# Side-chain substitutions in a minibinder against a UspA domain

The site on this UspA domain-containing protein from Chloroflexota poses a mixed chemical problem: a binder must satisfy the backbone of an exposed strand while accommodating both nonpolar and charged side chains around it. All structures and outcomes here are computed predictions, and no binding has been measured.

Target sequence: MDISTALVAVRGDANDDEAVRLAGELLNSSKSTLYILYVIEMERGLPLDAEVGASTAKGEQVLKHMEDVAKRFKCKTEAHLLQARQAGGAVIQEAVEKKVEAIVISMPYIGQYAAYSIGETVPYVLKNAPCRVILCRGERPAPVTNERNR

Starting binder, 75 residues: MLIIDVEPDGEYNNVRVIGKKKFSDEAIKSLIDLVKEFLKVDPRMIRVYFYTSGDKNADKGFLIDKDGNVKEIKP

A model of the two together, with the target as the first chain:
């Protein structure tokens, strides 16, 4: 796959490191840009621009870690923290605005919790994305069970 | 690492499922059940292909129609 622009949506999940690494590997060039997005979902009782210090500190900490994960790759990295009513909508809006060629999202472990537990963001992005959507999951919960230990 | 790459292609979604090692038949069945759930949010038919990382050619391919019926197809 030969792409120059991708967006990774992160939430502080253990599998987010793998999503950032996968995106970095797909972006093979110093002319490529990786956007890393953390979205704070705002309760309807708050103004969309309300200050949510604890949530902001968490998001900034996650983004700083993800920038560190991305440092080993050639691509340029731009980390953004946004506030929105729905994370999926913010992801789509950023993907369109930045004209990304792929959206990369880590999945929760599917085997034990079943597909019903994939949340709302992944389905929304699959429905609405103007580009390819890449879902990834780390080594631990692999459907290729016996072969992964060779 | 498991990768599910979903690319729209007209009336189809082309789905590439990529693993570090060749998928067992049991894993393929389980992953097809997962991919069929995409029909709940996007009614396009699905071409799903299973790859081992680093291989150019798919190990197996399947067509999932709008009703969720699954038919094996050539990779």
């Amino acid at each position: 796959m030969d792409i120059s622009t991708a967006l990774v949506a992160v939430r502080g999940d253990a599998n987010d490191d793998e999503a950032v690494r996968l995106a970095g590997e797909l972006l093979n060039s110093s002319k490529s840009t990786l956007y890393i997005l953390y979205v704070i979902e705002m309760e309807r009782g708050l103004p969309l621009d309300a200050e949510v210090g604890a949530s902001t500190a968490k998001g900034e900490q996650v983004l700083k870690h993800m920038e560190d994960v991305a440092k080993r790759f050639k691509c340029k990295t731009e980390a953004h923290l946004l506030q929105a009513r729905q994370a999926g909508g913010a992801v789509i809006q950023e993907a369109v605005e930045k004209k990304v060629e792929a959206i990369v999202i880590s999945m929760p472990y599917i085997g034990q919790y079943a597909a019903y537990s994939i949340g709302e963001t992944v389905p929304y992005v699959l429905k609405n994305a103007p580009c390819r959507v890449i879902l990834c999951r780390g080594e631990r919960p692999a459907p290729v069970t016996n072969e992964r230990n060779r | 690492m498991l990768i599910i790459d979903v690319e729209p292609d007209g009336e189809y979604n082309n789905v590439r499922v990529i693993g570090k090692k060749k998928f067992s038949d049991e894993a393929i069945k389980s992953l097809i059940d997962l991919v069929k759930e995409f029909l709940k949010v996007d009614p396009r038919m699905i071409r799903v292909y299973f790859y081992t990382s680093g291989d150019k050619n798919a190990d197996k391919g399947f067509l999932i129609d709008k009703d969720g019926n699954v038919k094996e197809i050539k990779p």

Initially, the backbones of binder Leu2, Ile4 and Val6 hydrogen-bond to those of target Arg137, Leu135 and Val133. Binder Asp5 and Glu7 form salt bridges with target Arg132, and Phe38, on the binder's helix, rests against target Leu126.

## Candidate 1

With methionine 1 to tyrosine, proline 8 to tryptophan and lysine 21 to asparagine introduced, predicted affinity falls sharply. Beforehand, binder Met1 lies against target Glu18, and binder Pro8 grazes target Cys131. The variant cannot be placed reliably on the target, so the cause is unresolved.

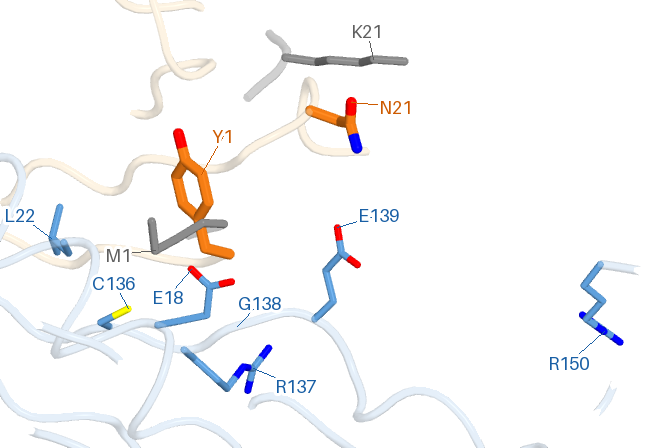
Methionine 1 to tyrosine and lysine 21 to asparagine, with old side chains gray, new ones orange, and target residues, including Glu18 and Glu139, blue. These views use one predicted model apiece and draw its polar contacts as dashes; some don't hold up in repeat predictions, and the text doesn't count them.

## Candidate 2

Next to the best design so far, still the starting sequence, the leucine 2 to phenylalanine variant is predicted to bind worse. The new residue keeps both the backbone hydrogen bond and the packing with target Arg137, so the contacts do not explain the decline.

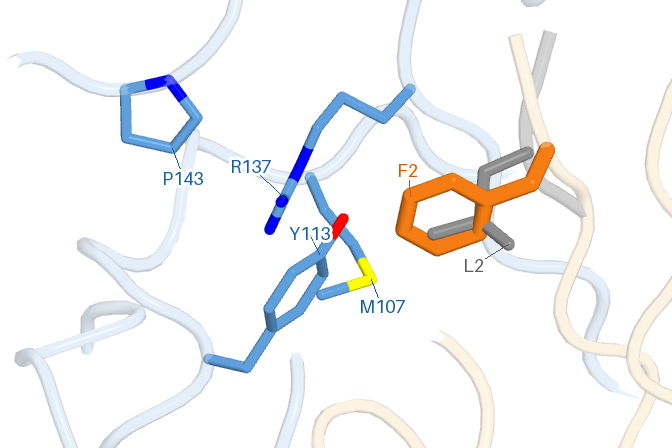
Leucine 2 to phenylalanine, with target Met107, Tyr113 and Arg137.

## Candidate 3

Together, glutamate 7 to tyrosine, lysine 20 to arginine and alanine 27 to leucine lower predicted affinity. Binder positions 7 and 20 lose their salt bridges to target Arg132 and Glu139, respectively, although the tyrosine still touches Arg132. Binder position 27 stays off the interface. No individual effect can be separated.

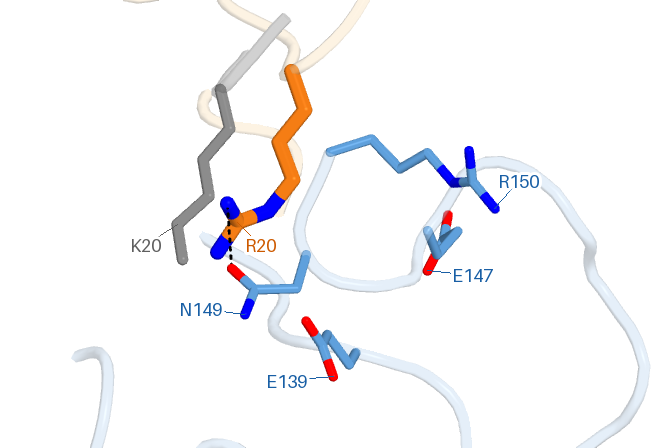
Lysine 20 to arginine, with target Glu139 and Glu147.

## Candidate 4

Predicted binding after isoleucine 3 to methionine, arginine 16 to phenylalanine and lysine 22 to proline is greatly reduced. Originally, binder Ile3 meets target Leu22, and binder Arg16 sits near the like charge of target Arg132. Any relief of that repulsion appears to be outweighed, but no dependable arrangement emerges to show how.

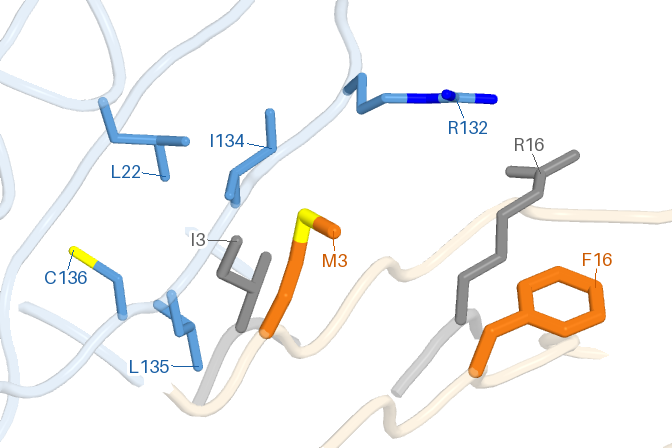
Isoleucine 3 to methionine and arginine 16 to phenylalanine, with target Leu22, Arg132 and Ile134.

## Candidate 5

With leucine 34 to isoleucine, phenylalanine 38 to tryptophan and valine 41 to asparagine introduced, predicted affinity rises sharply. This becomes the best design so far, and all three substitutions are carried forward.

The binder shifts on the target. Where its Phe38 met target Leu126, Trp38 lies against target Met107, Ile118 and Leu135 and hydrogen-bonds to the backbone of target Tyr116. Binder positions 34 and 41, previously in glancing contact, now engage: Ile34 rests on target Tyr116, and the Asn41 backbone hydrogen-bonds to target Lys127. Binder Leu2, Pro8 and Leu39 also settle against target Met107, Cys131 and Leu126, respectively. Fuller burial of nonpolar surface plausibly helps, though the credit belongs to the combination.

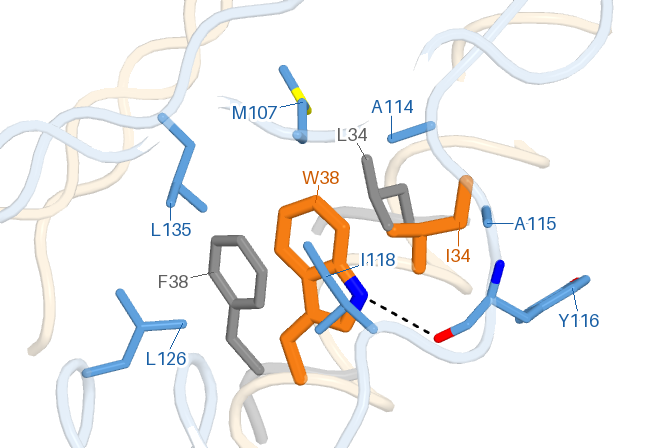
Phenylalanine 38 to tryptophan and leucine 34 to isoleucine, with target Met107, Tyr116, Ile118, Leu126 and Leu135.

## Candidate 6

Next to the best design so far, the variant with isoleucine 4 to valine, valine 6 to methionine and leucine 39 to alanine is predicted to bind far worse. Strand pairing survives and binder Met6 additionally reaches target Leu135, but binder Ala39 only brushes target Leu126. Binder Ile3 leaves target Leu22, and binder Asn41 and Arg44 lose their hydrogen bonds to target Lys127, suggesting poorer seating.

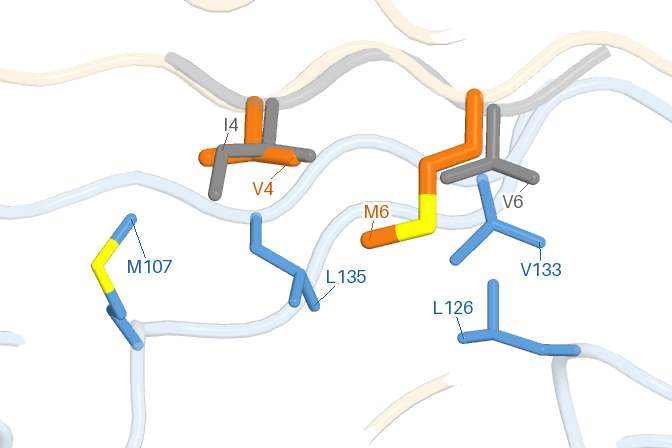
Valine 6 to methionine and isoleucine 4 to valine, with target Met107, Leu126, Val133 and Leu135.

## Candidate 7

The combination of methionine 1 to proline, glutamate 7 to tyrosine and alanine 27 to glutamate lowers modelled affinity. Binder position 1 loosens from target Glu18, position 7 gives up its salt bridge to target Arg132, and position 27 loses the contact it had acquired with target Tyr113. Any of these losses may contribute.

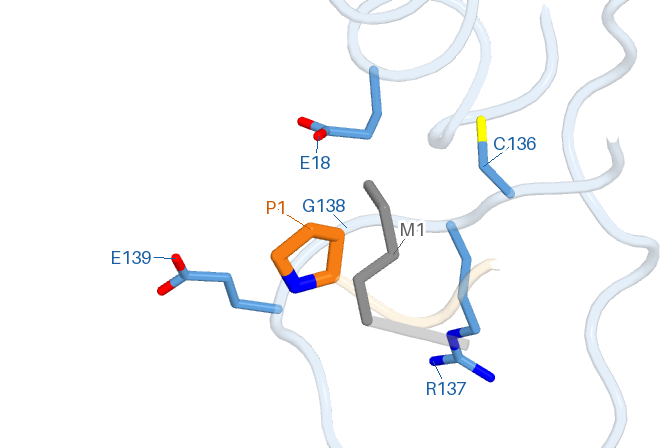
Methionine 1 to proline, with target Glu18, Arg137 and Glu139.

## Candidate 8

Predicted binding after valine 35 to isoleucine is essentially unchanged. Neither side chain at this helix position makes lasting contact with the target, which probably explains why the extra carbon matters little. The substitution is not retained.

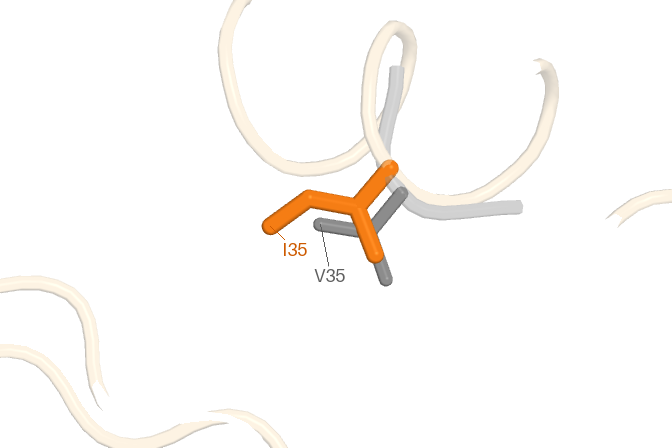
Valine 35 to isoleucine, with no target residue near enough to draw.

## Candidate 9

With isoleucine 3 to methionine, leucine 31 to lysine and aspartate 42 to glutamate introduced, computed affinity falls steeply. Binder Met3 keeps contact with target Leu22 and adds Ile134, while binder position 42 remains peripheral. Binder Leu31 lay against target Tyr113, but the charged lysine does not. That loss, and the broken hydrogen bonds from binder Asn41 and Arg44 to target Lys127, may underlie the decline.

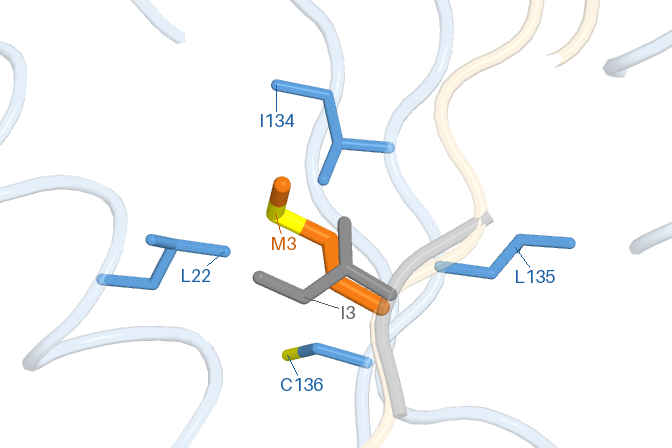
Isoleucine 3 to methionine, with target Leu22 and Ile134.

## Candidate 10

Compared with the best design so far, the aspartate 42 to tryptophan variant is expected to bind far worse. The aspartate only skims target Leu126 and Lys127, whereas tryptophan presses against both. Meanwhile, binder Asn41 and Arg44 lose their hydrogen bonds to target Lys127, and binder Pro8 parts from target Cys131. The bulky ring seems to gain its contacts by displacing more useful ones.

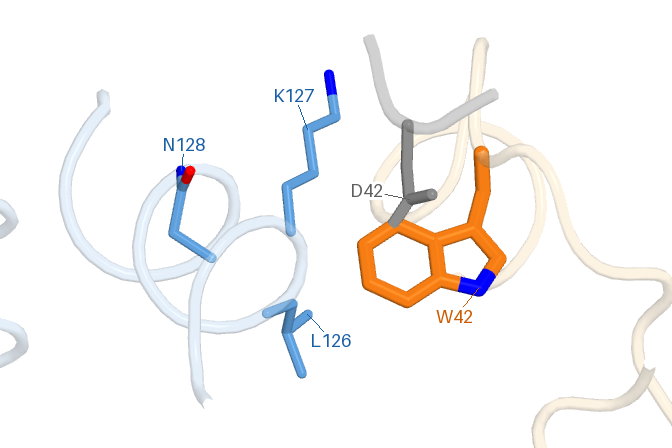
Aspartate 42 to tryptophan, with target Leu126, Lys127 and Asn128.

## Candidate 11

Changing glutamate 7 to leucine raises predicted affinity, and the substitution joins those of candidate 5 in the best design so far. Leucine still lies against target Arg132 but cannot form a salt bridge. Binder Asp5 loses its packing against that arginine yet keeps its charge pairing. An arginine has a hydrocarbon stem as well as a charged tip, so with the charge already met, an aliphatic neighbor may serve better. The salt bridge lost here in candidates 3 and 7 is therefore unlikely to explain those results alone.

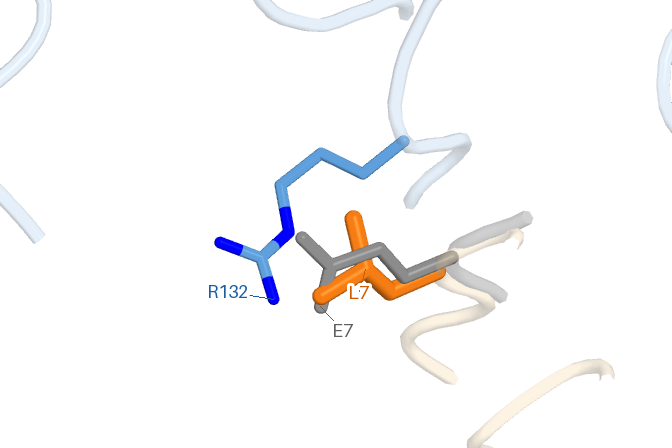
Glutamate 7 to leucine, with target Arg132.

## Candidate 12

Modelled binding after isoleucine 34 to leucine, tryptophan 38 to leucine and glycine 54 to proline is about the same, and the set is not retained. Binder position 34, by now against target Tyr113, moves to target Ile110 and Ile118. Binder Leu38 keeps target Ile118 and Leu135 while exchanging Met107 for Leu126, and binder position 54 stays out of contact. The leucines apparently offer another way to cover this nonpolar patch.

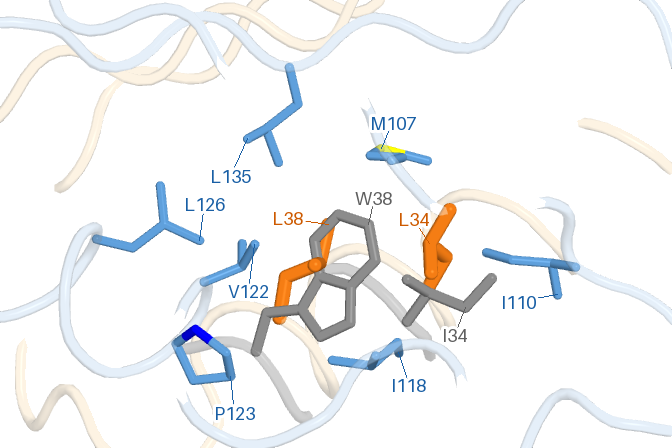
Tryptophan 38 to leucine and isoleucine 34 to leucine, with target Met107, Ile110, Ile118, Leu126 and Leu135.

## Candidate 13

With isoleucine 4 to alanine, leucine 7 to valine and aspartate 33 to histidine introduced, predicted affinity holds steady, and none is kept. Binder Ala4 loses contact with target Met107 but preserves backbone pairing, binder Val7 still meets target Arg132, and binder position 33 remains outside the interface. Binder Trp38 gains contact with target Pro108, Val122 and Leu126, possibly compensating for the smaller side chains.

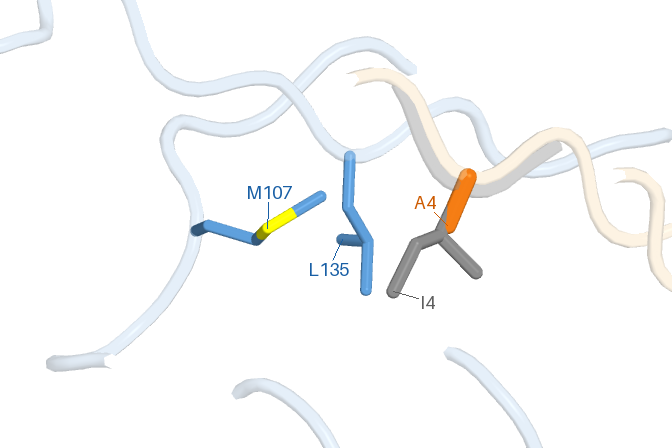
Isoleucine 4 to alanine, with target Met107 and Leu135.

## Candidate 14

Next to the best design so far, the variant with isoleucine 34 to threonine, leucine 39 to phenylalanine and asparagine 41 to tyrosine is predicted to bind about equally well, and is not adopted. Binder Thr34 leaves target Tyr113, while binder Phe39 extends from target Leu126 to Lys127. Binder position 41 loses its hydrogen bond to that lysine, but the backbone of binder Lys40 supplies one, which may offset the loss.

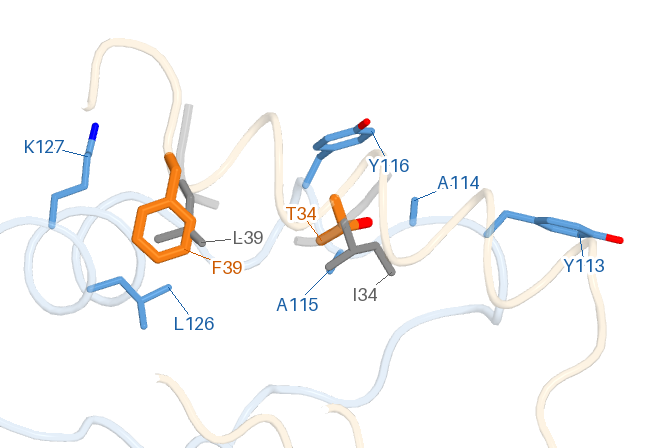
Isoleucine 34 to threonine and leucine 39 to phenylalanine, with target Tyr113, Leu126 and Lys127.

## Candidate 15

Together, leucine 2 to proline, isoleucine 4 to glutamate and glutamate 26 to histidine greatly lower predicted affinity. Binder positions 2 and 4 lose their backbone bonds to target Arg137 and Leu135 and their contact with target Met107, and the binder moves. Proline has no amide hydrogen to donate, and glutamate brings charge to a nonpolar surface, so either could disrupt the pairing.

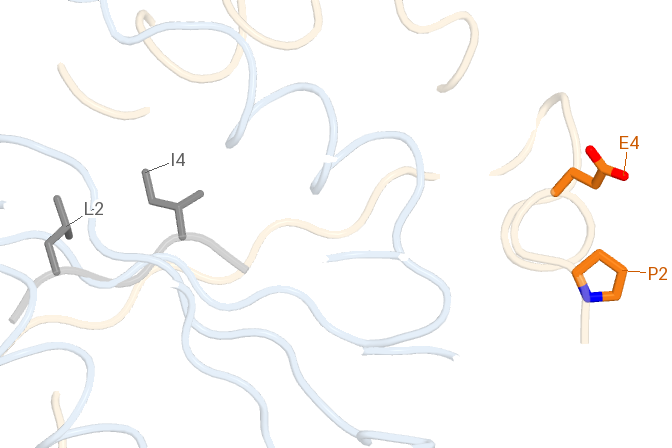
Leucine 2 to proline and isoleucine 4 to glutamate, with the earlier binder overlaid on the new placement and no target residue within drawing range.

## Candidate 16

Computed binding after isoleucine 3 to tyrosine, valine 6 to leucine and glutamate 37 to phenylalanine is much weaker. Binder Tyr3 adds contact with target Ile134 and Cys136, and binder Leu6 with target Leu135. However, binder positions 37, 39 and 41 release target Tyr116, Leu126 and Lys127, respectively. As in candidate 6, extra bulk on the strand may hold the helix end away from the target.

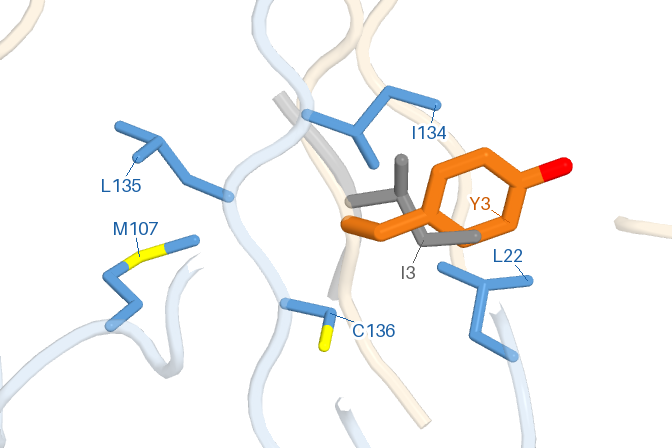
Isoleucine 3 to tyrosine, with target Leu22, Ile134 and Cys136.

## Candidate 17

With leucine 2 to phenylalanine, isoleucine 3 to alanine and aspartate 5 to leucine introduced, expected affinity drops sharply. The set repeats the substitution of candidate 2, shortens the side chain facing target Leu22, and removes the remaining acidic partner of target Arg132. The resulting complex is too uncertain to show which matters most.

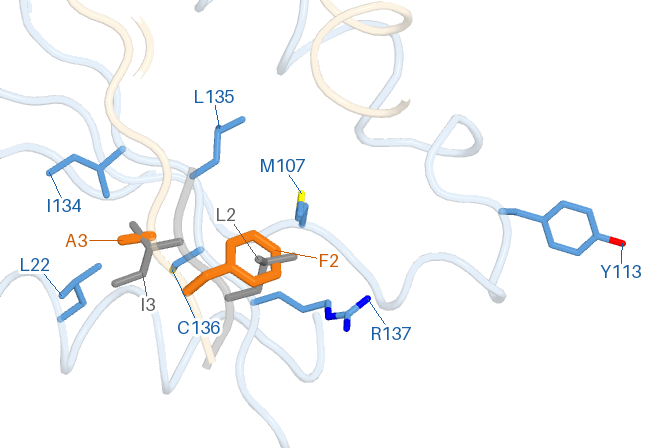
Leucine 2 to phenylalanine and isoleucine 3 to alanine, with target Leu22, Met107 and Arg137.

## Candidate 18

Against the best design so far, the leucine 39 to alanine variant is predicted to bind about as well, and is not kept. Side-chain contact with target Leu126 disappears, while binder Arg44 gains a hydrogen bond to that residue's backbone. This suggests that the decline in candidate 6 involves its strand substitutions, alone or combined with the alanine.

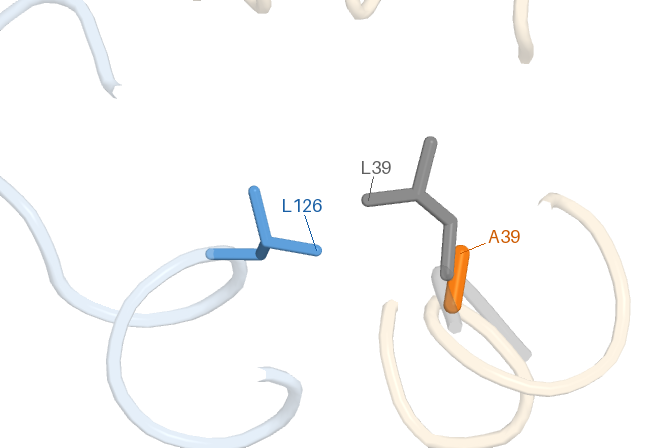
Leucine 39 to alanine, with target Leu126.

## Final design and site preferences

The best design overall is candidate 11, predicted to bind far better than the start. It carries glutamate 7 to leucine, leucine 34 to isoleucine, phenylalanine 38 to tryptophan and valine 41 to asparagine, and its interface is modelled with confidence.

Final sequence: MLIIDVLPDGEYNNVRVIGKKKFSDEAIKSLIDIVKEWLKNDPRMIRVYFYTSGDKNADKGFLIDKDGNVKEIKP

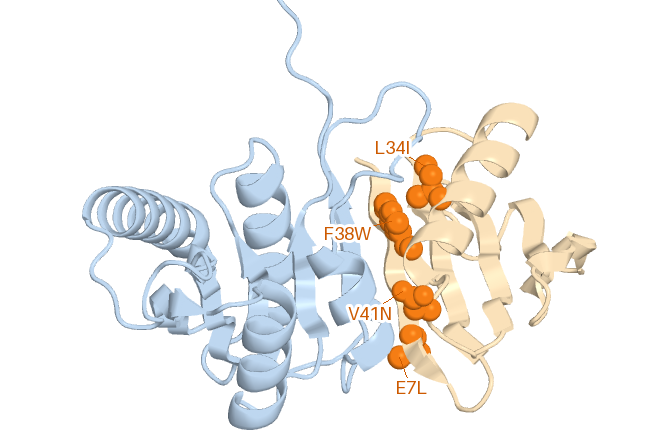
The whole final complex, with the target pale blue, the binder pale orange, and side chains that differ from the start as orange spheres.

The predictions favor a binder strand paired to the target through positions 2, 4 and 6, with moderately sized nonpolar side chains. On the binder, leucine does better than phenylalanine at position 2 and better than glutamate at 7, with Asp5 still present to pair with target Arg132.

They also favor nonpolar coverage of target Ile118 and Leu135 from binder position 38, by tryptophan with Ile34 or leucine with Leu34, while binder Leu31 rests on target Tyr113. Beyond the helix, a backbone hydrogen bond from binder position 40 or 41 to target Lys127 appears more important than the side chain at binder position 39.

The predictions disfavor tryptophan at binder position 42. Less certainly, because these substitutions come in combinations, they disfavor proline at 2, charge at 4 or 31, and enlargement at 3 or 6. Added contact is unlikely to help if it costs the strand pairing or the loop's hold on target Lys127.